The target is an HTH crp-type domain-containing protein from an unclassified Synechococcus.

Target sequence: MSIQVIDGFIRLSAHHGDQIPETTLALMSPMEGGGFLHPKTCNLQLEALSETTLTIQYGQELISQQDDFLTEWLMALHVVRHPVKAEERLFNLLKLLVYRLGRRTREGCTLSFLLSHSRLAEIIGTTRSTVSRSMGKLRENGFISIEESKGLLTIKD

Starting minibinder sequence: MKLKFDPELGFLFLTLEYASSLNMSKEEDEDGNEIQILIVKGKDSDIKIKINIDGNIIKVEKV

Computed backbone of the complex, before any changes:
Amino acid sequence: MSIQVIDGFIRLSAHHGDQIPETTLALMSPMEGGGFLHPKTCNLQLEALSETTLTIQYGQELISQQDDFLTEWLMALHVVRHPVKAEERLFNLLKLLVYRLGRRTREGCTLSFLLSHSRLAEIIGTTRSTVSRSMGKLRENGFISIEESKGLLTIKD
Amino acid sequence: MKLKFDPELGFLFLTLEYASSLNMSKEEDEDGNEIQILIVKGKDSDIKIKINIDGNIIKVEKV
């Protein structure tokens, strides 16, 4: 199958019924997407992180010539989860997000959507309360800024 | 939510609102053929789309 985002942002996740926790596999934008094999043993979900326009295509002819975006995301998320300290995992995740999905601005690199603290905790393998404290530290120390009314996160310098 | 599809090319064109979701799963029909299941979540009801192995939409129903 193939998924192409035309405008907006999508979170791709895997789940297996109600008993297995949802697991984020990738985040997608007009800059990233393409063909991948839908696994036979798990269900997939797309969640719109903003108003999103996308195409979904089924069929055997949908082999993308680009790097396998799903493999790249899975490897990147695996690397992000390597550090022992949750604050380091969180900042590495935020850097990954702005690098892959963000835009360069005068203030730094800016992400045009916000993930909940519960979602960030799922991705880096920690608790929502730990993410909340670590976000507070990153903001206080000047590494990130968040404009909640506009849904913007900026990594400074 | 806006949905448009082209059954000959197997394209589904979708506009999703913030925080809306779309589920993708697989089932087998009575003959053991693989069927792709797409569930588009709505506010009042869901739309279930069944797609055969060739990428053709074989059923659309409101749930």
């Amino acid at each position: 199958m193939s998924i192409q985002v035309i405008d907006g942002f999508i979170r791709l996740s895997a789940h297996h019924g109600d008993q297995i926790p949802e697991t984020t596999l990738a985040l997608m934008s007009p800059m990233e997407g393409g063909g991948f094999l839908h696994p036979k043993t798990c269900n997939l979900q797309l969640e719109a992180l903003s108003e999103t326009t996308l195409t979904i295509q089924y069929g055997q002819e949908l082999i993308s010539q680009q790097d396998d975006f799903l493999t790249e995301w899975l490897m990147a998320l695996h690397v992000v989860r390597h550090p022992v300290k949750a604050e380091e995992r969180l900042f590495n995740l935020l850097k990954l997000l702005v690098y892959r999905l963000g835009r360069r601005t005068r203030e730094g690199c800016t992400l045009s959507f916000l993930l909940s603290h519960s979602r960030l905790a799922e991705i880096i393998g920690t608790t929502r309360s730990t993410v909340s404290r670590s976000m507070g530290k990153l903001r206080e120390n000047g590494f990130i800024s968040i404009e909640e009314s506009k849904g913007l996160l900026t990594i400074k310098d | 939510m806006k949905l448009k599809f082209d059954p000959e090319l197997g394209f589904l064109f979708l506009t999703l609102e913030y925080a809306s979701s779309l589920n993708m799963s697989k089932e087998e029909d009575e003959d053991g053929n693989e069927i792709q299941i797409l569930i588009v979540k709505g506010k009042d009801s869901d739309i279930k789309i069944k797609i055969n192995i060739d990428g053709n939409i074989i059923k659309v129903e409101k749930v």

All structures and effects on binding described here were predicted by computer, and none was measured in a laboratory.

Step 1 made the edits F11Y and F13Y in the binder's second strand, and came out level with the starting design in the prediction. Like the phenylalanines before them, Tyr11 rested on target Gln57 and Tyr13 on target Ile6 and Thr53, with Tyr13 also reaching Thr55. The added hydroxyls apparently offered little, and the starting design remained the current lead.

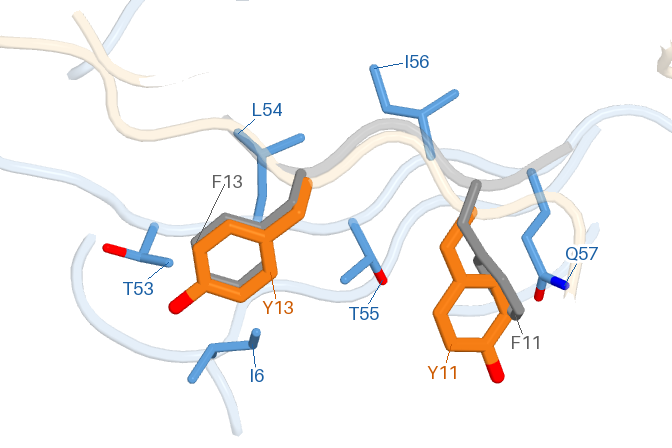
F11Y and F13Y are shown with old side chains in gray and new ones in orange, beside target residues in blue, including Ile6, Thr53, Thr55 and Gln57. The close-ups each come from a single predicted structure, whose polar contacts are dashed; a bond that most other predictions lack is treated as absent in the text.

Step 2, E17Y with E34Y, was predicted to be harmful. Binder Glu17 had only grazed target Ala48 and Ser50, whereas Tyr17 lay against Glu51. Binder position 34 made no lasting contact in either form. Elsewhere, binder Asn23 lost its hydrogen bond to target Gln45, which may have contributed. Both edits were dropped.

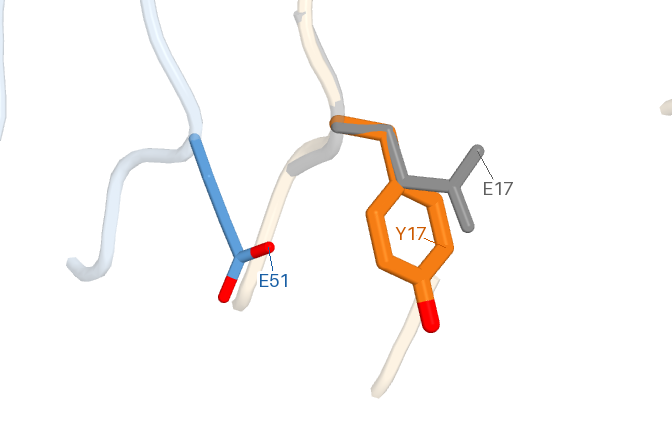
E17Y is shown beside target Glu51.

In step 3, L9K and L22G came out behind in the prediction. Binder position 9 stayed at the fringe of target Gln57. In the third strand, Gly22 kept the backbone hydrogen bond with target Leu46 but gave up leucine's packing against Leu46 and Ile56, and binder Asn23 again lost its bond to target Gln45. Glycine's flexibility may have loosened the strand, though that edit was not tested alone.

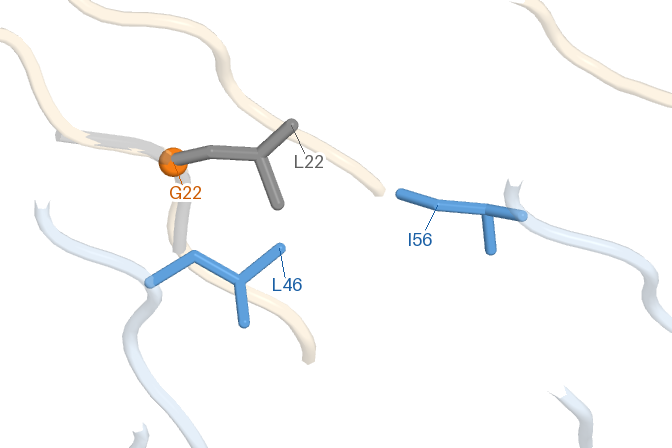
L22G is shown with target Leu46 and Ile56.

Step 4 paired L9S with K26D and was predicted to be harmless, without a gain. Ser9, like leucine, hardly met target Gln57. Binder Lys26 had leaned on target His38 and hydrogen-bonded to its backbone; Asp26 instead formed a salt bridge with target Lys40, as did binder Glu34. Binder Phe13 shifted from target Thr53 to Thr55. These exchanges seemed to balance, and the current lead stood.

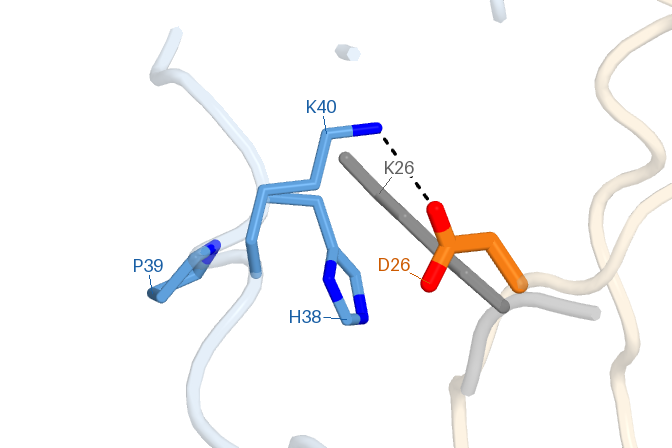
K26D is shown near target His38, Pro39 and Lys40.

Step 5 paired L9S with K26I and came out ahead in the prediction. The backbone of Ser9 now hydrogen-bonded to target Gln57. Ile26 lost lysine's hydrogen bond but lay against both His38 and Lys40 of the target, whose ring and methylene groups can accommodate a nonpolar neighbor. Binder Phe13 gained target Thr55, while binder Leu22 left target Ile56. Since the previous step also carried L9S, the comparison favored isoleucine over aspartate at position 26. Both edits entered the current lead.

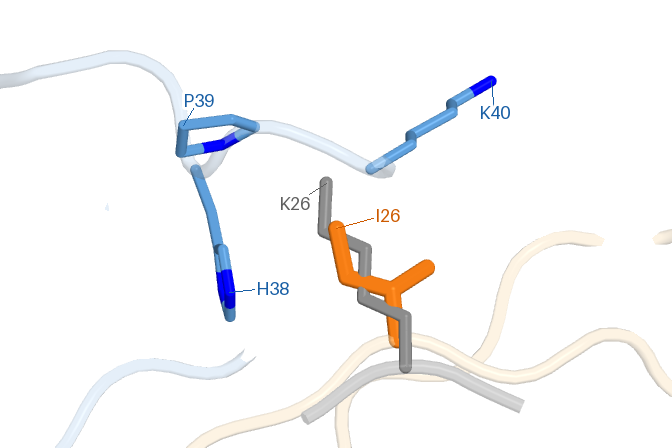
K26I is shown near target His38, Pro39 and Lys40.

A19T and L22N, in step 6, left the prediction about unchanged and were not kept. Both positions held their backbone hydrogen bonds, to target Ala48 and Leu46 respectively. Asn22 replaced leucine's packing with a hydrogen bond to the Leu46 backbone, perhaps compensating in a way glycine could not. Binder Thr15 picked up target Glu51, and binder Ser21 lost touch with target Gln45.

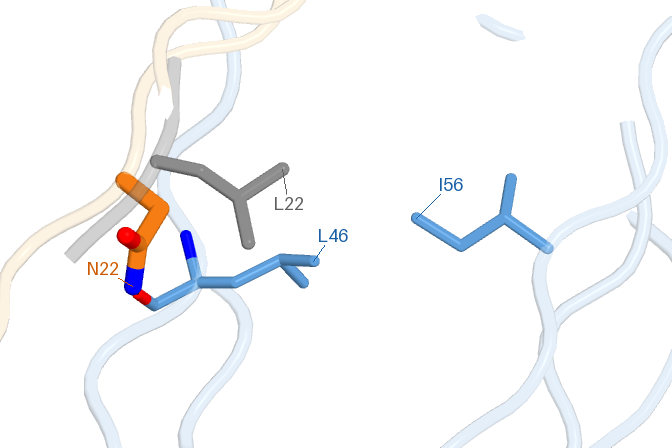
L22N is shown with target Leu46 and Ile56.

Step 7 introduced A19L and L38F, which were predicted to be severely harmful. Binder Ala19 had paired its backbone with target Ala48, and binder Leu38 had brushed target Ile56 and Tyr58. The variant could not be placed reliably on the target, so no new contacts explained the result. Crowding by either larger side chain was one possibility.

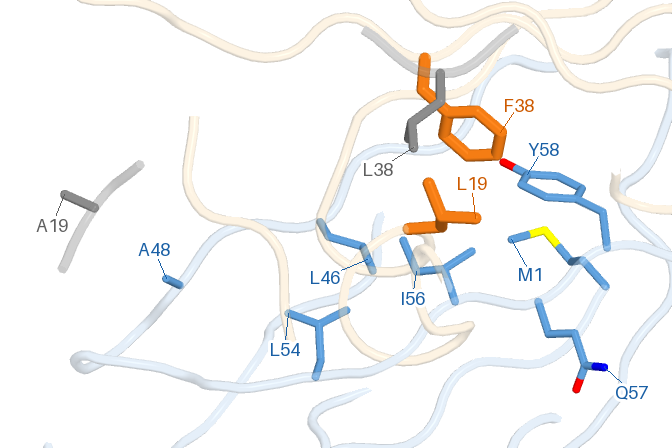
A19L and L38F are laid onto the earlier design's pose, near target residues including Ala48, Ile56 and Tyr58.

Step 8, F11Y with I53T, came out even with the current lead in the prediction. Tyr11 added target Thr55 to the existing Gln57 contact, while binder position 53 remained only marginally in touch with target Gly59 and Gln60. Tyrosine again looked like an adequate substitute at position 11, but neither edit was retained.

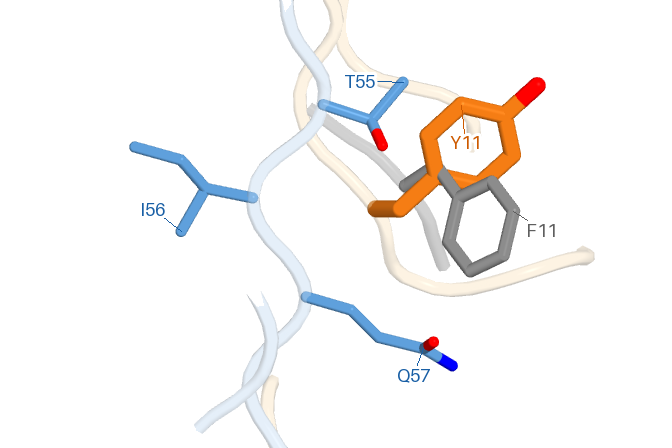
F11Y is shown beside target Thr55, Ile56 and Gln57.

Step 9 combined L16R, Y18S and L22S and fell far behind in the prediction. The binder's Leu16 had covered target Leu54, its Tyr18 target Leu49 and Ser50, and its Leu22 target Leu46. No dependable arrangement of the complex emerged after the edits. Removing so much nonpolar surface at once plausibly undermined the interface or the binder's fold, but no single edit could be blamed.

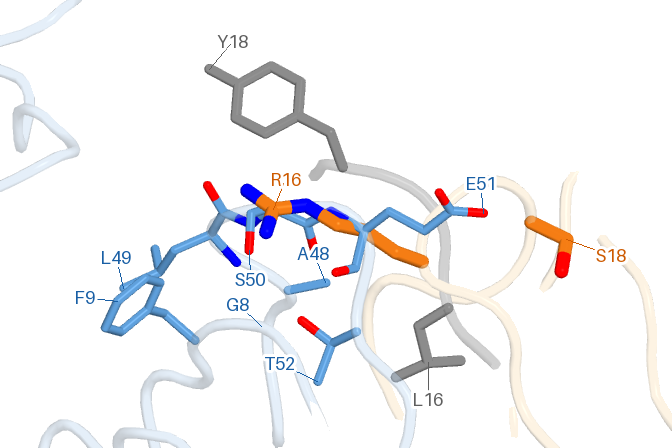
L16R and Y18S are laid onto the earlier design's pose, near target residues including Ala48, Leu49, Ser50 and Thr52.

In step 10, L14I and L22I were predicted to be helpful. Their backbone hydrogen bonds, with target Leu54 and Leu46, survived while the packing rearranged. Ile14 kept target Ile56 but released the Leu54 side chain, which Ile22 now touched alongside Leu46. Binder Leu12 and Leu16 stopped packing against target Ile56 and Leu54, respectively. Isoleucine branches close to the backbone and favors strands, so the gain may have reflected strand stability or fit. The pair was carried forward.

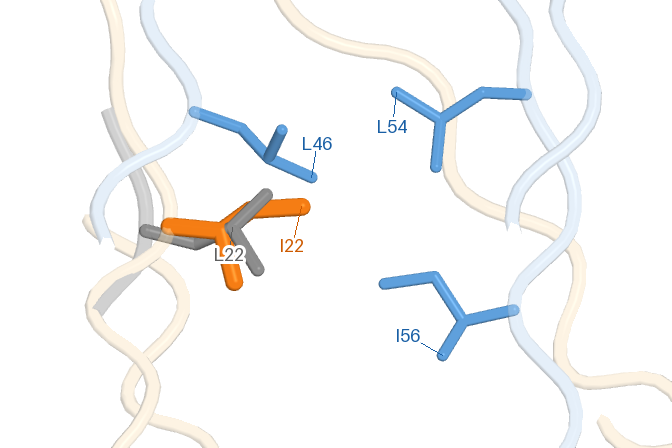
L22I is shown among target Leu46, Leu54 and Ile56.

Step 11 brought Y18K, A19G and Q36L, and the design came out ahead in the prediction. Lys18 lay against target Leu49 and Ser50 as tyrosine had, and Gly19 preserved the backbone bond with target Ala48. Leu36 kept glutamine's contact with target Tyr58 and added Met1. Binder Ile26 and Ile53 also settled against Tyr58, and the backbone of binder Met24 bonded to target His38. A fuller nonpolar cluster around Tyr58 was a plausible cause, although the edits were not separated. All three joined the current lead.

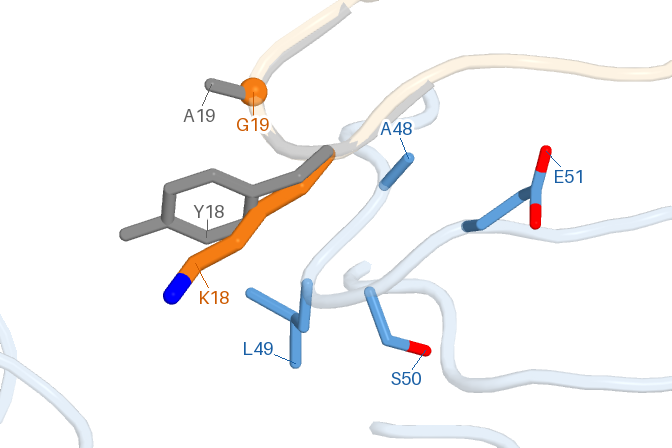
Y18K and A19G are shown beside target Ala48, Leu49, Ser50 and Glu51.

G10L, I35V and N52D, in step 12, were predicted to be harmless but no improvement. Before and after, binder position 10 only skimmed target Ile56 and Gln57, and positions 35 and 52 only skimmed target Tyr58, which may explain the indifference. Binder Ile22 and Ile53 lost their packing with target Leu54 and Gly59, respectively. The current lead was unchanged.

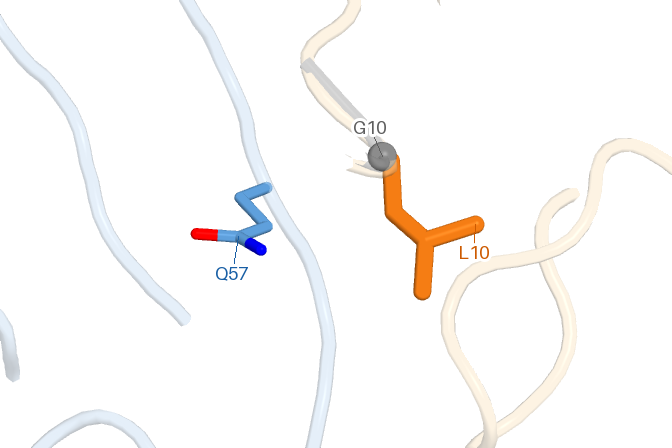
G10L is shown next to target Gln57.

Step 13 made E17K, K18M and E34D, and finished level in the prediction. Binder position 17 stayed peripheral despite its reversed charge, and Met18 held target Ser50 but not Leu49. Binder Glu34 had by now packed and formed a salt bridge with target Lys40 while hydrogen-bonding to Tyr58; the shorter Asp34 retained just the bridge. New Lys40 contacts from binder Ile26 and Glu28 may have offset these losses and that of binder Ile22 with target Leu54. The edits were set aside.

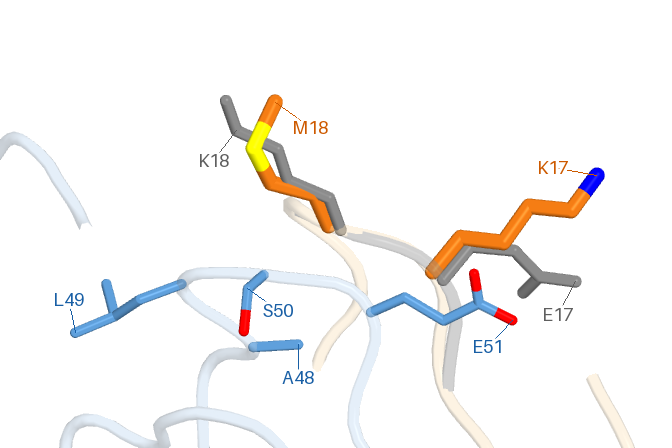
E17K and K18M are shown with target Ala48, Leu49, Ser50 and Glu51.

With F11L, I22F and L38F, step 14 came out far behind in the prediction. Leu11 kept target Gln57 but lost Thr55, Phe22 kept target Leu46 but traded Leu54 for Ile56, and Phe38 met Ile56 as leucine had. Binder Ser9 and Thr15 lost their hydrogen bonds to target Gln57 and Thr53, and binder Met24 left target Ile3, although binder Ser21 and Asn23 gained packing. Bulky rings converging on Ile56 may have distorted the interface. L38F had now appeared in two large setbacks, though never alone.

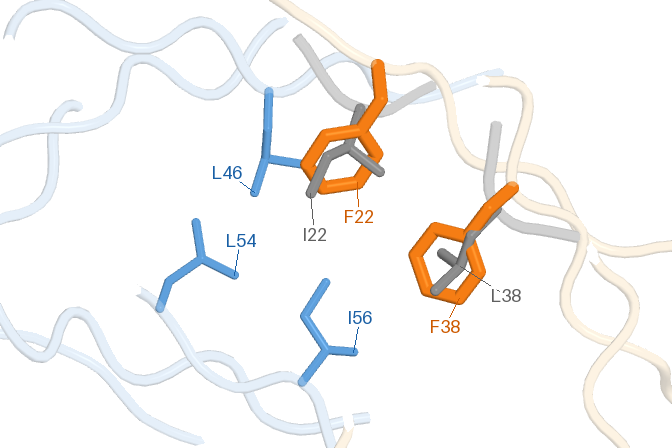
I22F and L38F are shown around target Leu46, Leu54 and Ile56.

Step 15, S21T with I53K, was predicted to be neutral and was not adopted. Thr21 added target Glu47 to serine's contact with Gln45. Lys53 stayed on target Tyr58 but lost isoleucine's packing with Gly59 and Gln60 and the backbone bond to Gln60. Binder Glu28 gained a salt bridge with target Lys40, so gains and losses may have canceled.

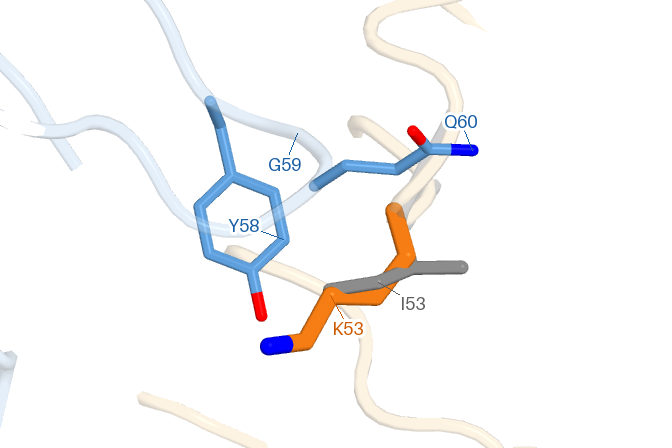
I53K is shown beside target Tyr58, Gly59 and Gln60.

In step 16, T15V and S21T tied with the current lead in the prediction and did not replace it. Val15 packed against target Thr53 where the similarly shaped threonine had hydrogen-bonded, suggesting that this bond was replaceable. Thr21 again spanned target Gln45 and Glu47. Binder Leu16 took over target Leu54 from binder Ile22, and binder Ile53 slipped off target Gly59.

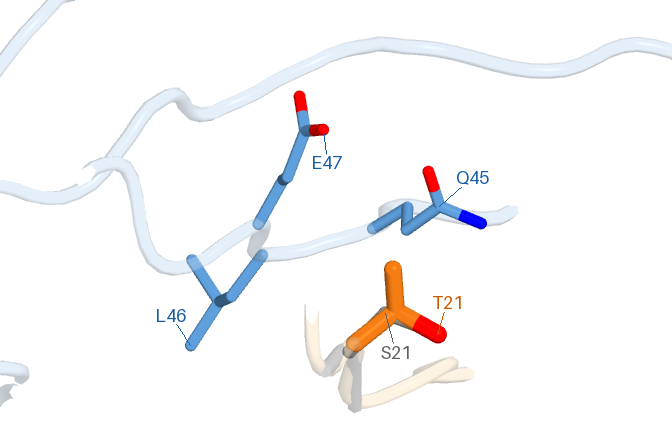
S21T is shown along target Gln45, Leu46 and Glu47.

Step 17 made S9A and I22L, which were predicted to be harmful. Ala9 preserved the backbone hydrogen bond to target Gln57. Leu22 kept its bond and packing with target Leu46 but moved from Leu54 to Ile56. The result was consistent with a preference for isoleucine at position 22, although loss of the serine hydroxyl could also have mattered.

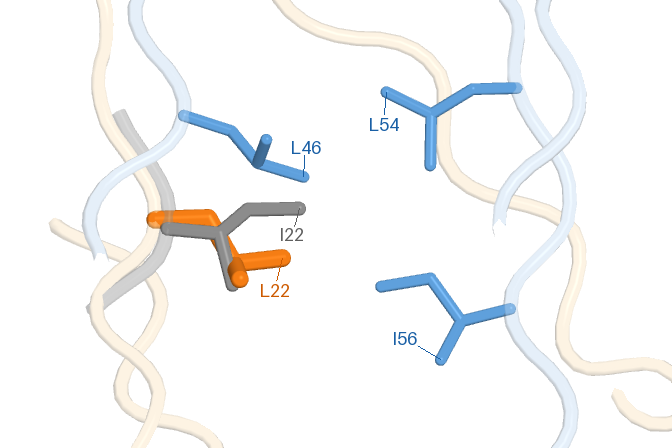
I22L is shown among target Leu46, Leu54 and Ile56.

The best design overall was the one from step 11, which came out far ahead of the start in the prediction. It carried L9S, L14I, Y18K, A19G, L22I, K26I and Q36L, and its interface was modelled with confidence.

Final sequence: MKLKFDPESGFLFITLEKGSSINMSIEEDEDGNEILILIVKGKDSDIKIKINIDGNIIKVEKV

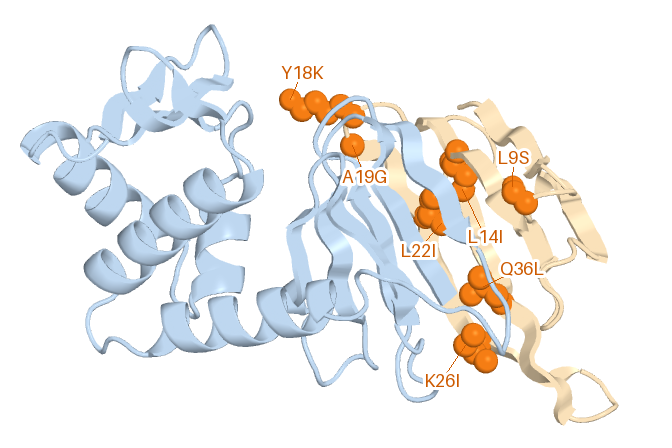
The whole final complex is shown with the target in pale blue, the binder in pale orange and the side chains that differ from the start as orange spheres.

For this target, the predictions favored a binder that paired backbone to backbone along two strand edges. Binder residues 12, 14 and 16 bonded to target Ile56, Leu54 and Thr52, while residues 19, 20, 22 and 24 ran along target Ala48, Leu46 and Leu44. Between these edges, medium-sized nonpolar side chains did best: isoleucine at binder positions 14 and 22, introduced together, alongside the unchanged Met24.

The favored design also surrounded target Tyr58 with aliphatic residues at binder positions 26, 36, 51 and 53, offered an acidic side chain at 34 to target Lys40, and placed serine at 9 beside target Gln57. Either phenylalanine or tyrosine served at binder positions 11 and 13. Position 18 accepted tyrosine, lysine or methionine, and small residues sufficed at 15, 19 and 21.

The predictions disfavored combinations that added bulk at binder positions 19, 22 and 38, put glycine at 22, placed tyrosines at 17 and 34, or stripped nonpolar surface from 16, 18 and 22 together. Because those edits came in groups, the warnings apply most firmly to the combinations.